# Minibinder substitutions against an ECF sigma factor

The target is an RNA polymerase sigma-70 factor of the ECF subfamily, from Bacillaceae.

Target sequence: MEHEQYEKLFPHLWRFALSIARHEQEANDLVQEAWLRALNNENVWTLAHHQQKAWFFKTMKRLLIDERRKRKRDTPYEPTQHETFFPSFNPFDNMEMMELLGSLPEVQQTIVFQKFWLGFSSEEIGRQLSLPASTVRSKLRTALAKLRKQM

Starting binder: SPLIPEELYIRLKFAMALLSMFAKAKGKSKKKTYQTIIASLNYIIKHAASERIKKILEELLKELEDIMDKDDKDYDKNEIFKKYKNKIYS

Predicted complex (target, then binder):
């Protein structure tokens, strides 16, 4: 039962984990830990499919944020500008993704990926990127206009 | 409700990115990538307005299903990627 539901969810969880992790092993760790937490939360499996996805995405975001907070307490004070942002779309060595997103600013790449691949609302993306939802919608509109020219 | 043209374009590019990754995937990664491709293609097939695109993606699903039963040395995953990229964008 939970195993069968996990197989249906896994492609979505994997894509999301890759979008916030720095590398494949971190993405693997997020998915595995979120799965372990789902085993201890039987209510997840009573949710509708899209609500199950949302639960897992929120869980993985929380796990990553908590890990990053622990690292900040334990490391010297030399933050990079990228550490103040939730990790954006991680580059694959992948021509198709570069063809699609390569002309977009990094924030727009993340918005397009989270909106259309992962199905997040502009409000949810805004919370992740620390941007107002209206700004997310405006950046999305600009990104779509650019992509329309590539069509 | 049907996908708008921009969303269809984005989702087709994501599907082709996954197919490209599948061409490089081995073992456990092959199965994970396959599962992701299936979900992506089925979503597009369900929601696309273009019957041409639906047919091409249904052919791709069938071909991917067939090769999951084969040894990696019995087929060329790169040729599948090139074939379907050309069919979609020609």
């Amino acid at each position: 039962m939970e195993h069968e539901q996990y197989e249906k969810l896994f492609p979505h969880l994997w894509r999301f984990a890759l979008s916030i992790a720095r590398h494949e092993q971190e993405a693997n760790d997020l998915v595995q830990e979120a799965w372990l937490r789902a085993l201890n939360n039987e209510n997840v499996w009573t949710l509708a499919h899209h609500q199950q996805k949302a639960w897992f995405f929120k869980t993985m975001k929380r796990l990553l944020i908590d890990e990053r907070r622990k690292r900040k307490r334990d490391t010297p004070y030399e933050p990079t500008q990228h550490e103040t942002f939730f990790p954006s779309f991680n580059p694959f060595d992948n021509m198709e993704m570069m063809e699609l997103l390569g002309s977009l600013p990094e924030v727009q790449q993340t918005i397009v990926f989270q909106k259309f691949w992962l199905g997040f609302s502009s409000e949810e993306i805004g919370r992740q990127l620390s941007l107002p939802a209206s700004t997310v919608r405006s950046k999305l509109r600009t990104a779509l206009a650019k992509l329309r020219k590539q069509m | 409700s049907p996908l708008i043209p921009e969303e269809l374009y984005i989702r087709l590019k994501f599907a082709m990115a996954l197919l490209s990754m599948f061409a490089k995937a081995k073992g456990k990664s092959k199965k994970k990538t396959y599962q992701t491709i299936i979900a992506s293609l089925n979503y597009i097939i369900k929601h696309a307005a273009s019957e041409r695109i639906k047919k091409i993606l249904e052919e791709l699903l069938k071909e991917l299903e067939d090769i999951m039963d084969k040894d990696d040395k019995d087929y060329d995953k790169n040729e599948i990627f090139k074939k379907y990229k050309n069919k979609i964008y020609s």

All structures and binding effects described here are computed predictions, not measurements.

## K28->Q and S29->I

Binding with K28->Q and S29->I is predicted to improve. Both positions lie in binder helix 2, and neither original residue has a steady target contact. Q28 still has none, and I29 only grazes target E24.

The pose shifts, however. Binder M21 now packs on target L18, binder T33 packs on target W14, and binder K32 forms a salt bridge with target E7. The gain probably comes from this wider footprint, though neither substitution can be credited alone. This mutant becomes the reference.

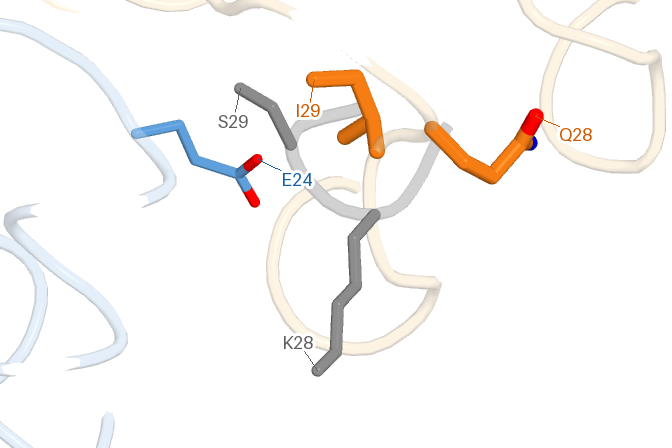
K28->Q and S29->I near target E24, with old side chains in gray, new ones in orange and target residues in blue. Only one of the repeated predictions is pictured each time, with dashes for its possible hydrogen bonds; only those that persist from model to model count as bonds in the text.

## K32->N and S40->E

Scoring K32->N and S40->E suggests much better binding to the target. In helix 2, K32 pairs with target E7 and rests on target F10. The shorter N32 gives up the salt bridge, but packs on both F10 and W14 and hydrogen-bonds to target N28. Farther along, the hydrogen bond from S40 to target R15 becomes a salt bridge from E40, whose negative charge complements the arginine.

Binder I29 also settles against target W14 and E24, and binder T33 switches from packing on W14 to hydrogen-bonding with it. Helix 2 appears to fit this surface more closely, and both substitutions are carried into the new reference.

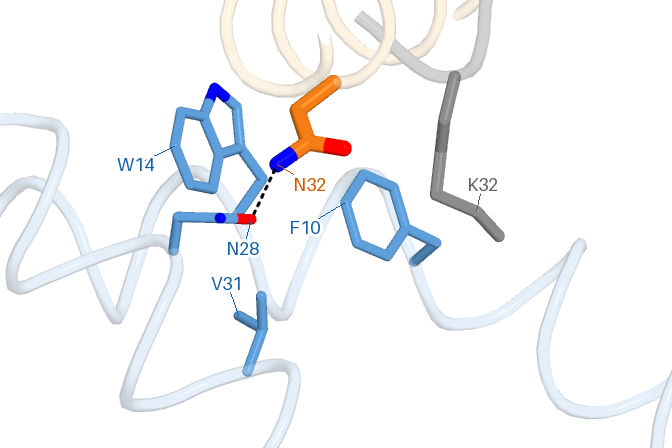
K32->N with target F10, W14, N28 and V31, with the old binder laid onto the new pose.

## F81->L

When you put F81->L into the binder, predicted affinity for the target falls sharply. F81, in helix 4, packs on target E96, which the smaller leucine hardly reaches. Two helix 1 contacts with E96 also disappear: the salt bridge from binder K13 and the packing from binder M16.

This substitution is made alone, so the loss can be assigned to it. The aromatic ring probably helps organize the binder side chains around E96. The reference keeps F81.

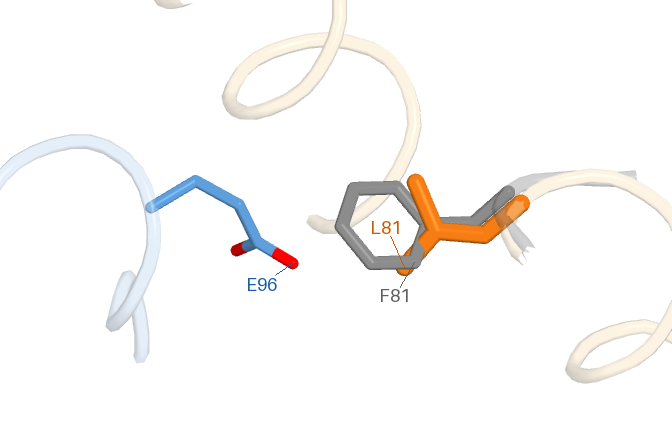
F81->L beside target E96.

## Q28->Y and T36->F

What is modeled in this case is Q28->Y with T36->F, and the pair appears to impair binding severely. Binder Q28 only brushes target N28 and Q32, and Y28 finds no steady partner. T36, also in helix 2, packs on target P11, W14 and R15, while F36 keeps only P11 and W14.

Binder I29 loses its packing on W14 and E24, and binder T33 moves its hydrogen bond from W14 to E24. One reading is that a large ring at position 36 unseats the helix, although the tyrosine may contribute. Neither substitution is kept.

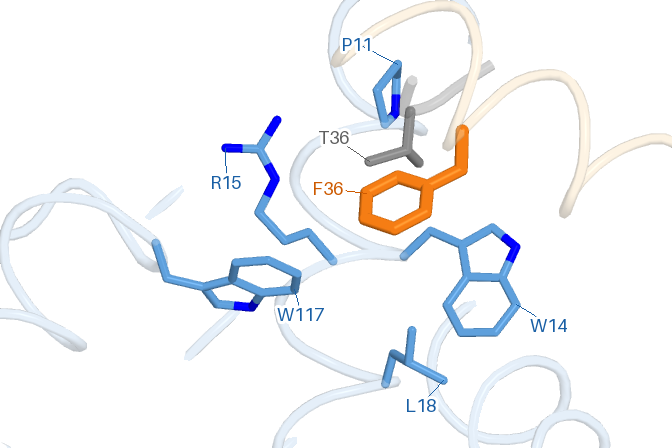
T36->F among target P11, W14, R15, L18 and W117.

## E6->Q and Y9->L

If E6->Q and Y9->L are introduced into the binder, binding is expected to stay about the same. In helix 1, Q6 retains the packing of E6 on target L144 and R148 but, being neutral, loses the salt bridge to R148. L9 packs on target L100 and M151 just as Y9 does, and binder P5 gains contact with M151.

The salt bridge and the aromatic ring both seem dispensable in this combination. With no clear advantage to the mutant, the reference stands.

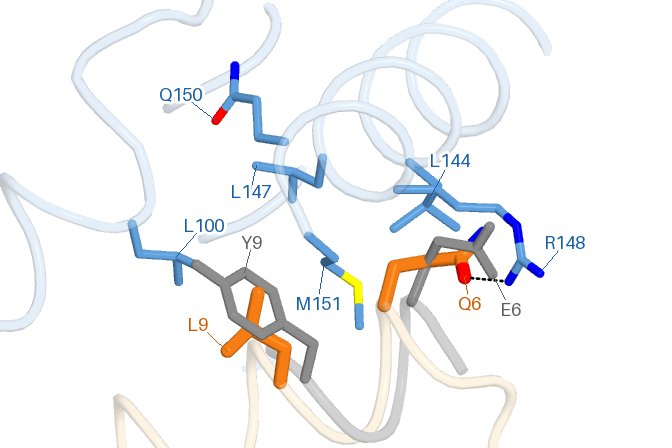
E6->Q and Y9->L with target L100, L144, L147, R148, Q150 and M151.

## I10->W and I29->Q

Here's what I10->W and I29->Q do to this binder: they greatly lower its predicted affinity. The mutant cannot be placed reliably on the target, so only the old contacts offer clues.

I10, in helix 1, sits in a hydrophobic pocket formed by target L100, V112, F116 and L147, where tryptophan may be too large. I29, in helix 2, lies against target W14 and E24, and glutamine offers the W14 ring a more polar surface. Either change could be responsible, and both isoleucines stay.

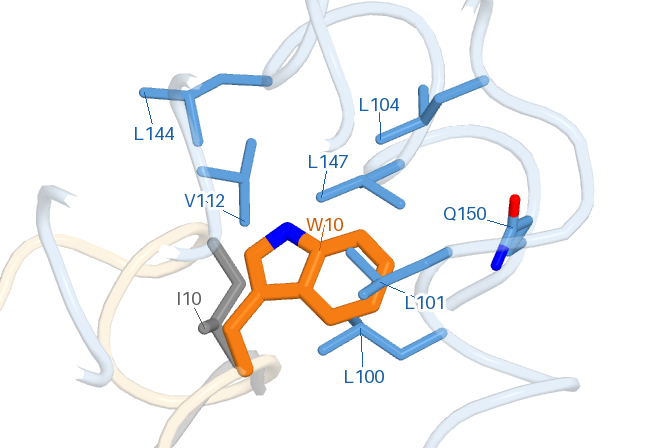
I10->W among target L100, V112, L147 and neighboring residues, with the mutant laid onto the reference pose.

## E6->F and A17->L

Binding with E6->F and A17->L is predicted to worsen greatly, and no dependable pose emerges. Phenylalanine at position 6 removes the charge facing target R148 and adds a rigid ring beside target L144. Charge loss alone is an unlikely explanation, since the mutant with Q6 holds up.

A17, also in helix 1, packs on target M97. An alanine in contact implies a close approach that may leave no room for leucine. The reference is unchanged.

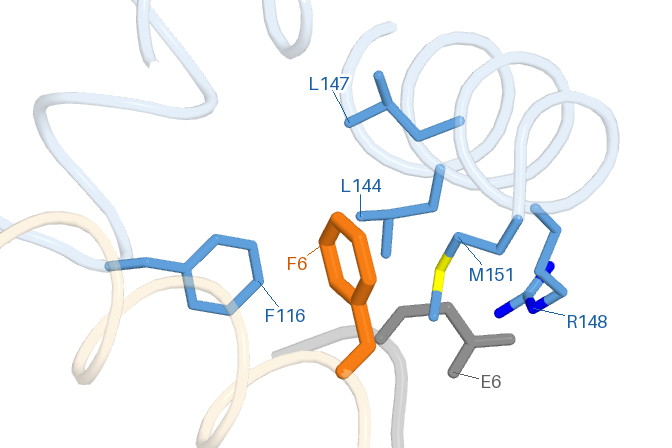
E6->F with target F116, L144, L147, R148 and M151.

## R11->V and I29->R

Scoring R11->V and I29->R suggests much poorer binding, with no trustworthy placement of the binder. R11 makes only marginal contact with target F116, but valine has a low helix propensity and could unsettle helix 1.

At position 29, arginine might seem a good partner for target E24, yet it replaces the compact hydrophobic group lying on target W14. As with Q29, a polar replacement accompanies a lost pose, though neither is tested alone. Both substitutions are dropped.

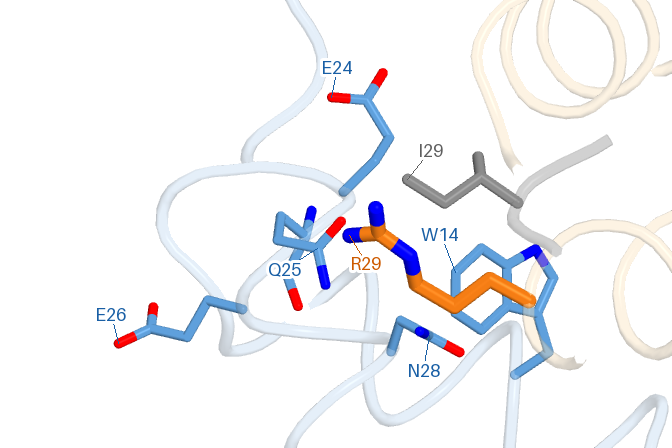
I29->R near target W14, E24, Q25, E26 and N28, with the mutant laid onto the reference pose.

## E6->L and L18->H

When you put E6->L and L18->H into the binder, modeled affinity falls. L6 loses the salt bridge to target R148 while extending its packing from L144 and R148 to L147 and M151. Farther along helix 1, H18 still touches target W117, as leucine does, but is more polar.

Elsewhere, binder I10 loses target V112, binder T36 loses target P11, and the hydrogen bond from binder T33 to target W14 breaks. These losses appear to outweigh the extra packing at position 6, so the reference stays.

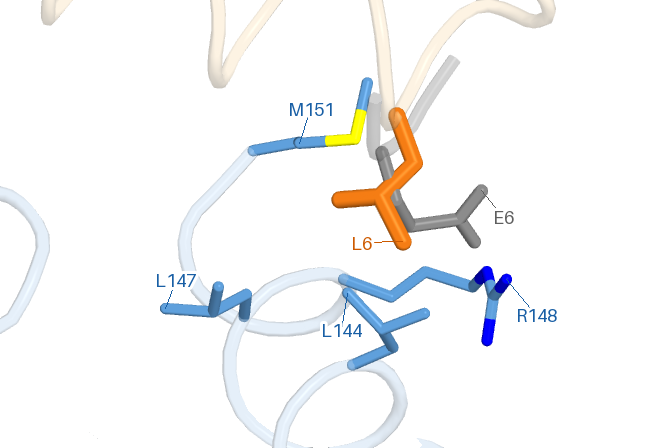
E6->L against target L144, L147, R148 and M151.

## N32->K and T36->E

What is modeled here is N32->K with T36->E, and the pair appears to impair binding heavily, leaving the pose uncertain. Restoring lysine removes the asparagine that packs on target F10 and W14 and hydrogen-bonds to target N28.

Glutamate at position 36 could in principle pair with target R15, but it also puts a charge where threonine nestles against P11 and W14. Earlier designs adopt a pose with K32, which casts some suspicion on E36 without isolating it. Neither is adopted.

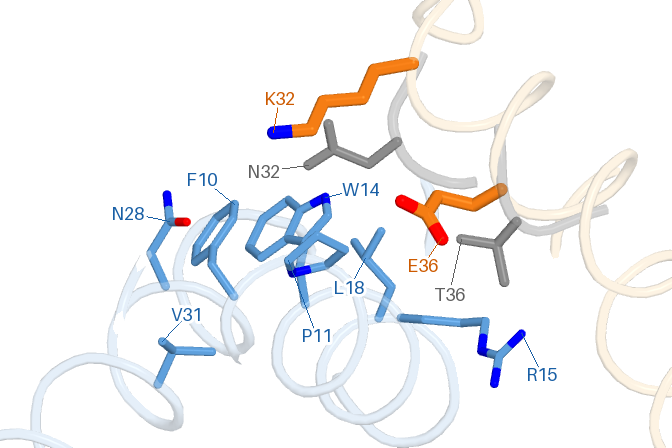
N32->K and T36->E with target F10, P11, W14, R15, L18, N28 and V31.

## I4->L and Q28->N

If I4->L and Q28->N are introduced, predicted binding stays about the same. I4, in a loop before helix 1, just skims target L144, and L4 has no steady contact. Asparagine at binder position 28 touches target N28 and Q32 as lightly as glutamine does.

Binder M21 gains contact with target E24, and binder I29 with target N28, without evident benefit. These conservative changes at the rim of the interface seem to matter little, and the reference is retained.

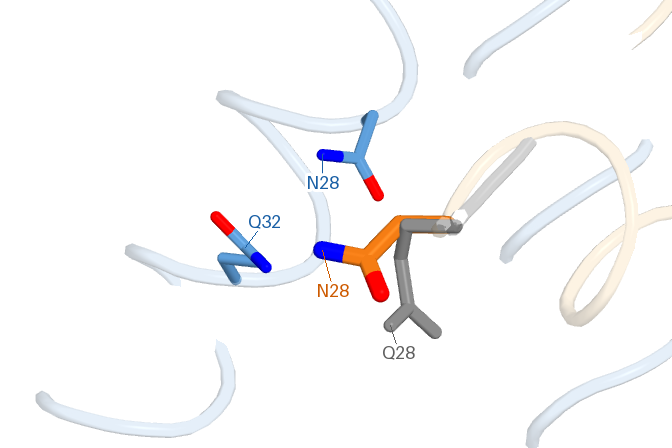
Binder Q28->N beside target N28 and Q32.

## Q35->I

Here's what Q35->I does to this binder: it raises predicted affinity. Both residues pack on target F10 from helix 2, but isoleucine presents a wholly nonpolar side chain to the aromatic ring in place of a polar amide. Binder Q28 also comes to pack on target N28.

As the only change, this substitution earns the credit, probably through a better hydrophobic match with the same partner. The mutant becomes the reference.

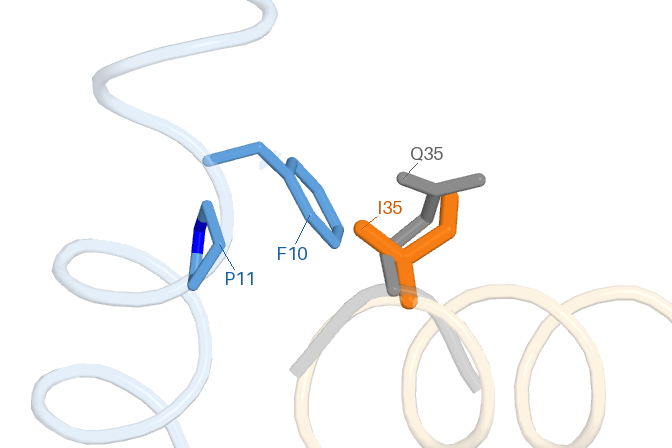
Q35->I beside target F10 and P11.

## P5->I and A17->N

Binding with P5->I and A17->N is computed to worsen sharply, and the mutant has no reliable pose. P5 has only slight contact with target M151, but proline suits the start of a helix and may help shape helix 1.

A17 packs on target E96 and M97. Asparagine is larger, more polar and less favorable in a helix. Together with the L17 mutant, this hints that space here is tight, although each carries a second substitution. The reference keeps P5 and A17.

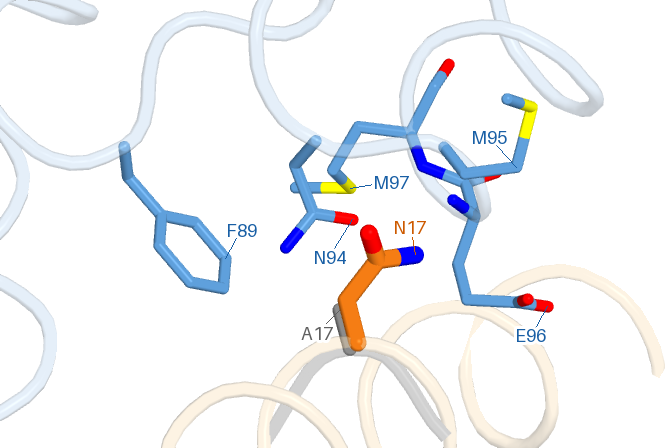
A17->N near target F89, N94, M95, E96 and M97, with the mutant laid onto the reference pose.

## P5->I and K85->R

Scoring P5->I with K85->R suggests much poorer binding. Locally, little seems amiss. I5 packs on target M151, and R85 in helix 4 preserves the lysine's packing on target E96 and its salt bridges to E96 and E99.

Binder K30 gains contact with target E24, and binder Y89 hydrogen-bonds to E96. Meanwhile, binder Y9, Q28 and I29 lose their packing on target Q150, N28 and W14, respectively. These exchanges do not readily explain so large a drop. Both mutants containing I5 fare badly, which makes it a suspect, and neither substitution is kept.

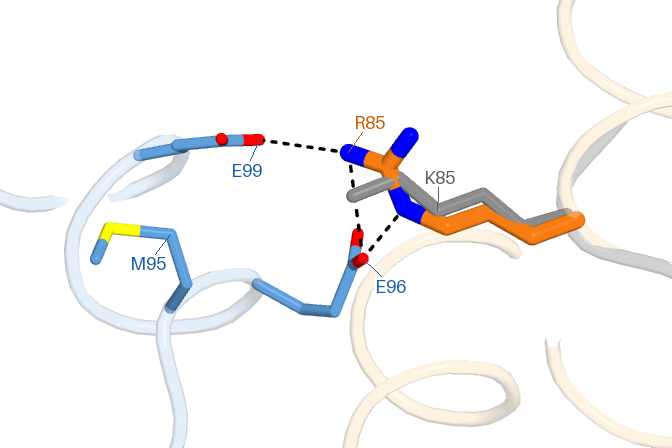
K85->R with target M95, E96 and E99.

## F14->Y

When you put F14->Y into the binder, predicted affinity falls steeply. F14, in helix 1, packs into a hydrophobic patch of target M97, L100, F116 and W117. Y14 keeps M97 and W117 but trades L100 and F116 for R15 and F113.

Binder I10 loses target V112, and binder K13 loses its salt bridges to target E96 and E99. New contacts, including a hydrogen bond from binder R11 to the backbone of target F116, do not compensate. The added hydroxyl probably fits poorly in this nonpolar site and displaces the helix. F14 stays.

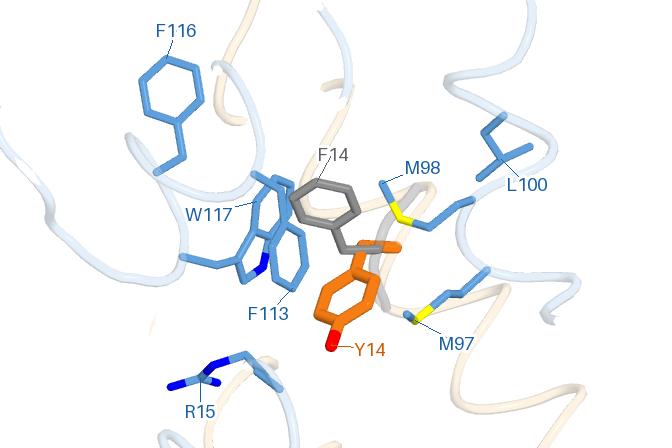
F14->Y among target R15, M97, M98, L100, F113, F116 and W117.

## M16->N and M21->E

What is modeled in this case is M16->N with M21->E, and the pair appears to impair binding greatly. In helix 1, M16 packs on target E96, which the shorter N16 scarcely touches. M21 packs on target L18, whereas the charged E21 leaves it and only grazes target N94.

As in the Y14 mutant, binder I10 exchanges target V112 for W117, and binder K13 loses its salt bridge to target E99. Removing both flexible, nonpolar side chains seems to let the helix slip. The reference is unchanged.

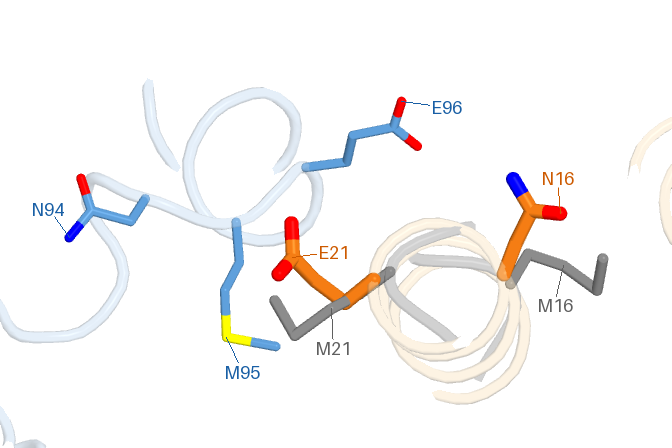
M16->N and M21->E near target N94, M95 and E96, with the old binder laid onto the new pose.

## The final design

The best design overall carries K28->Q, S29->I, K32->N, Q35->I and S40->E, all in helix 2. It is predicted to bind far better than the starting binder, with a confidently modeled interface.

Final binder: SPLIPEELYIRLKFAMALLSMFAKAKGQIKKNTYITIIAELNYIIKHAASERIKKILEELLKELEDIMDKDDKDYDKNEIFKKYKNKIYS

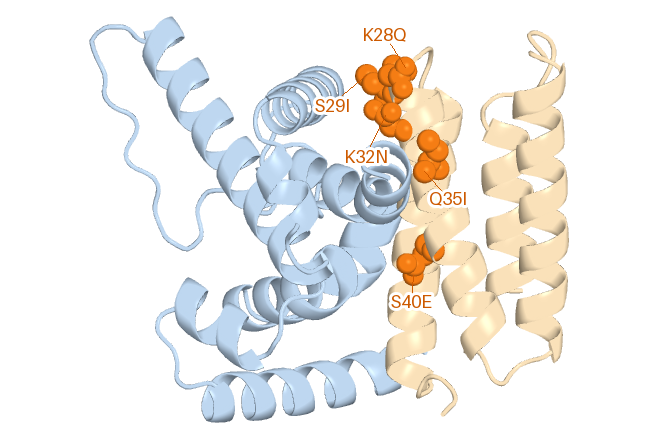
The whole final complex, with the target in pale blue, the binder in pale orange and side chains that differ from the start as orange spheres.

## What this target wants from a binder

The predictions favor closely fitted nonpolar side chains on helix 1. Binder I10 and F14 fill the hydrophobic surface around target L100, V112, F116 and W117, supported by a small A17 against target M97 and by binder L18 and M21. At the acidic target pair E96 and E99, they favor positive charges from binder K13 and K85, with M16 and the ring of F81 packed against E96.

On helix 2, the predictions favor isoleucine at position 29 against target W14 and at 35 against target F10. Compact polar residues suit positions 32, 33 and 36, and an acid at 40 complements target R15. Positions 4, 6, 9 and 28 tolerate the modest changes L4, Q6, L9 and N28.

The clearest things to avoid are a hydroxyl on the ring at position 14 and a smaller leucine at 81. With less certainty, because the substitutions come in pairs, the predictions also disfavor replacing P5, enlarging 10, 17 or 36, adding charge at 36, and putting polar side chains at 16, 18, 21 or 29.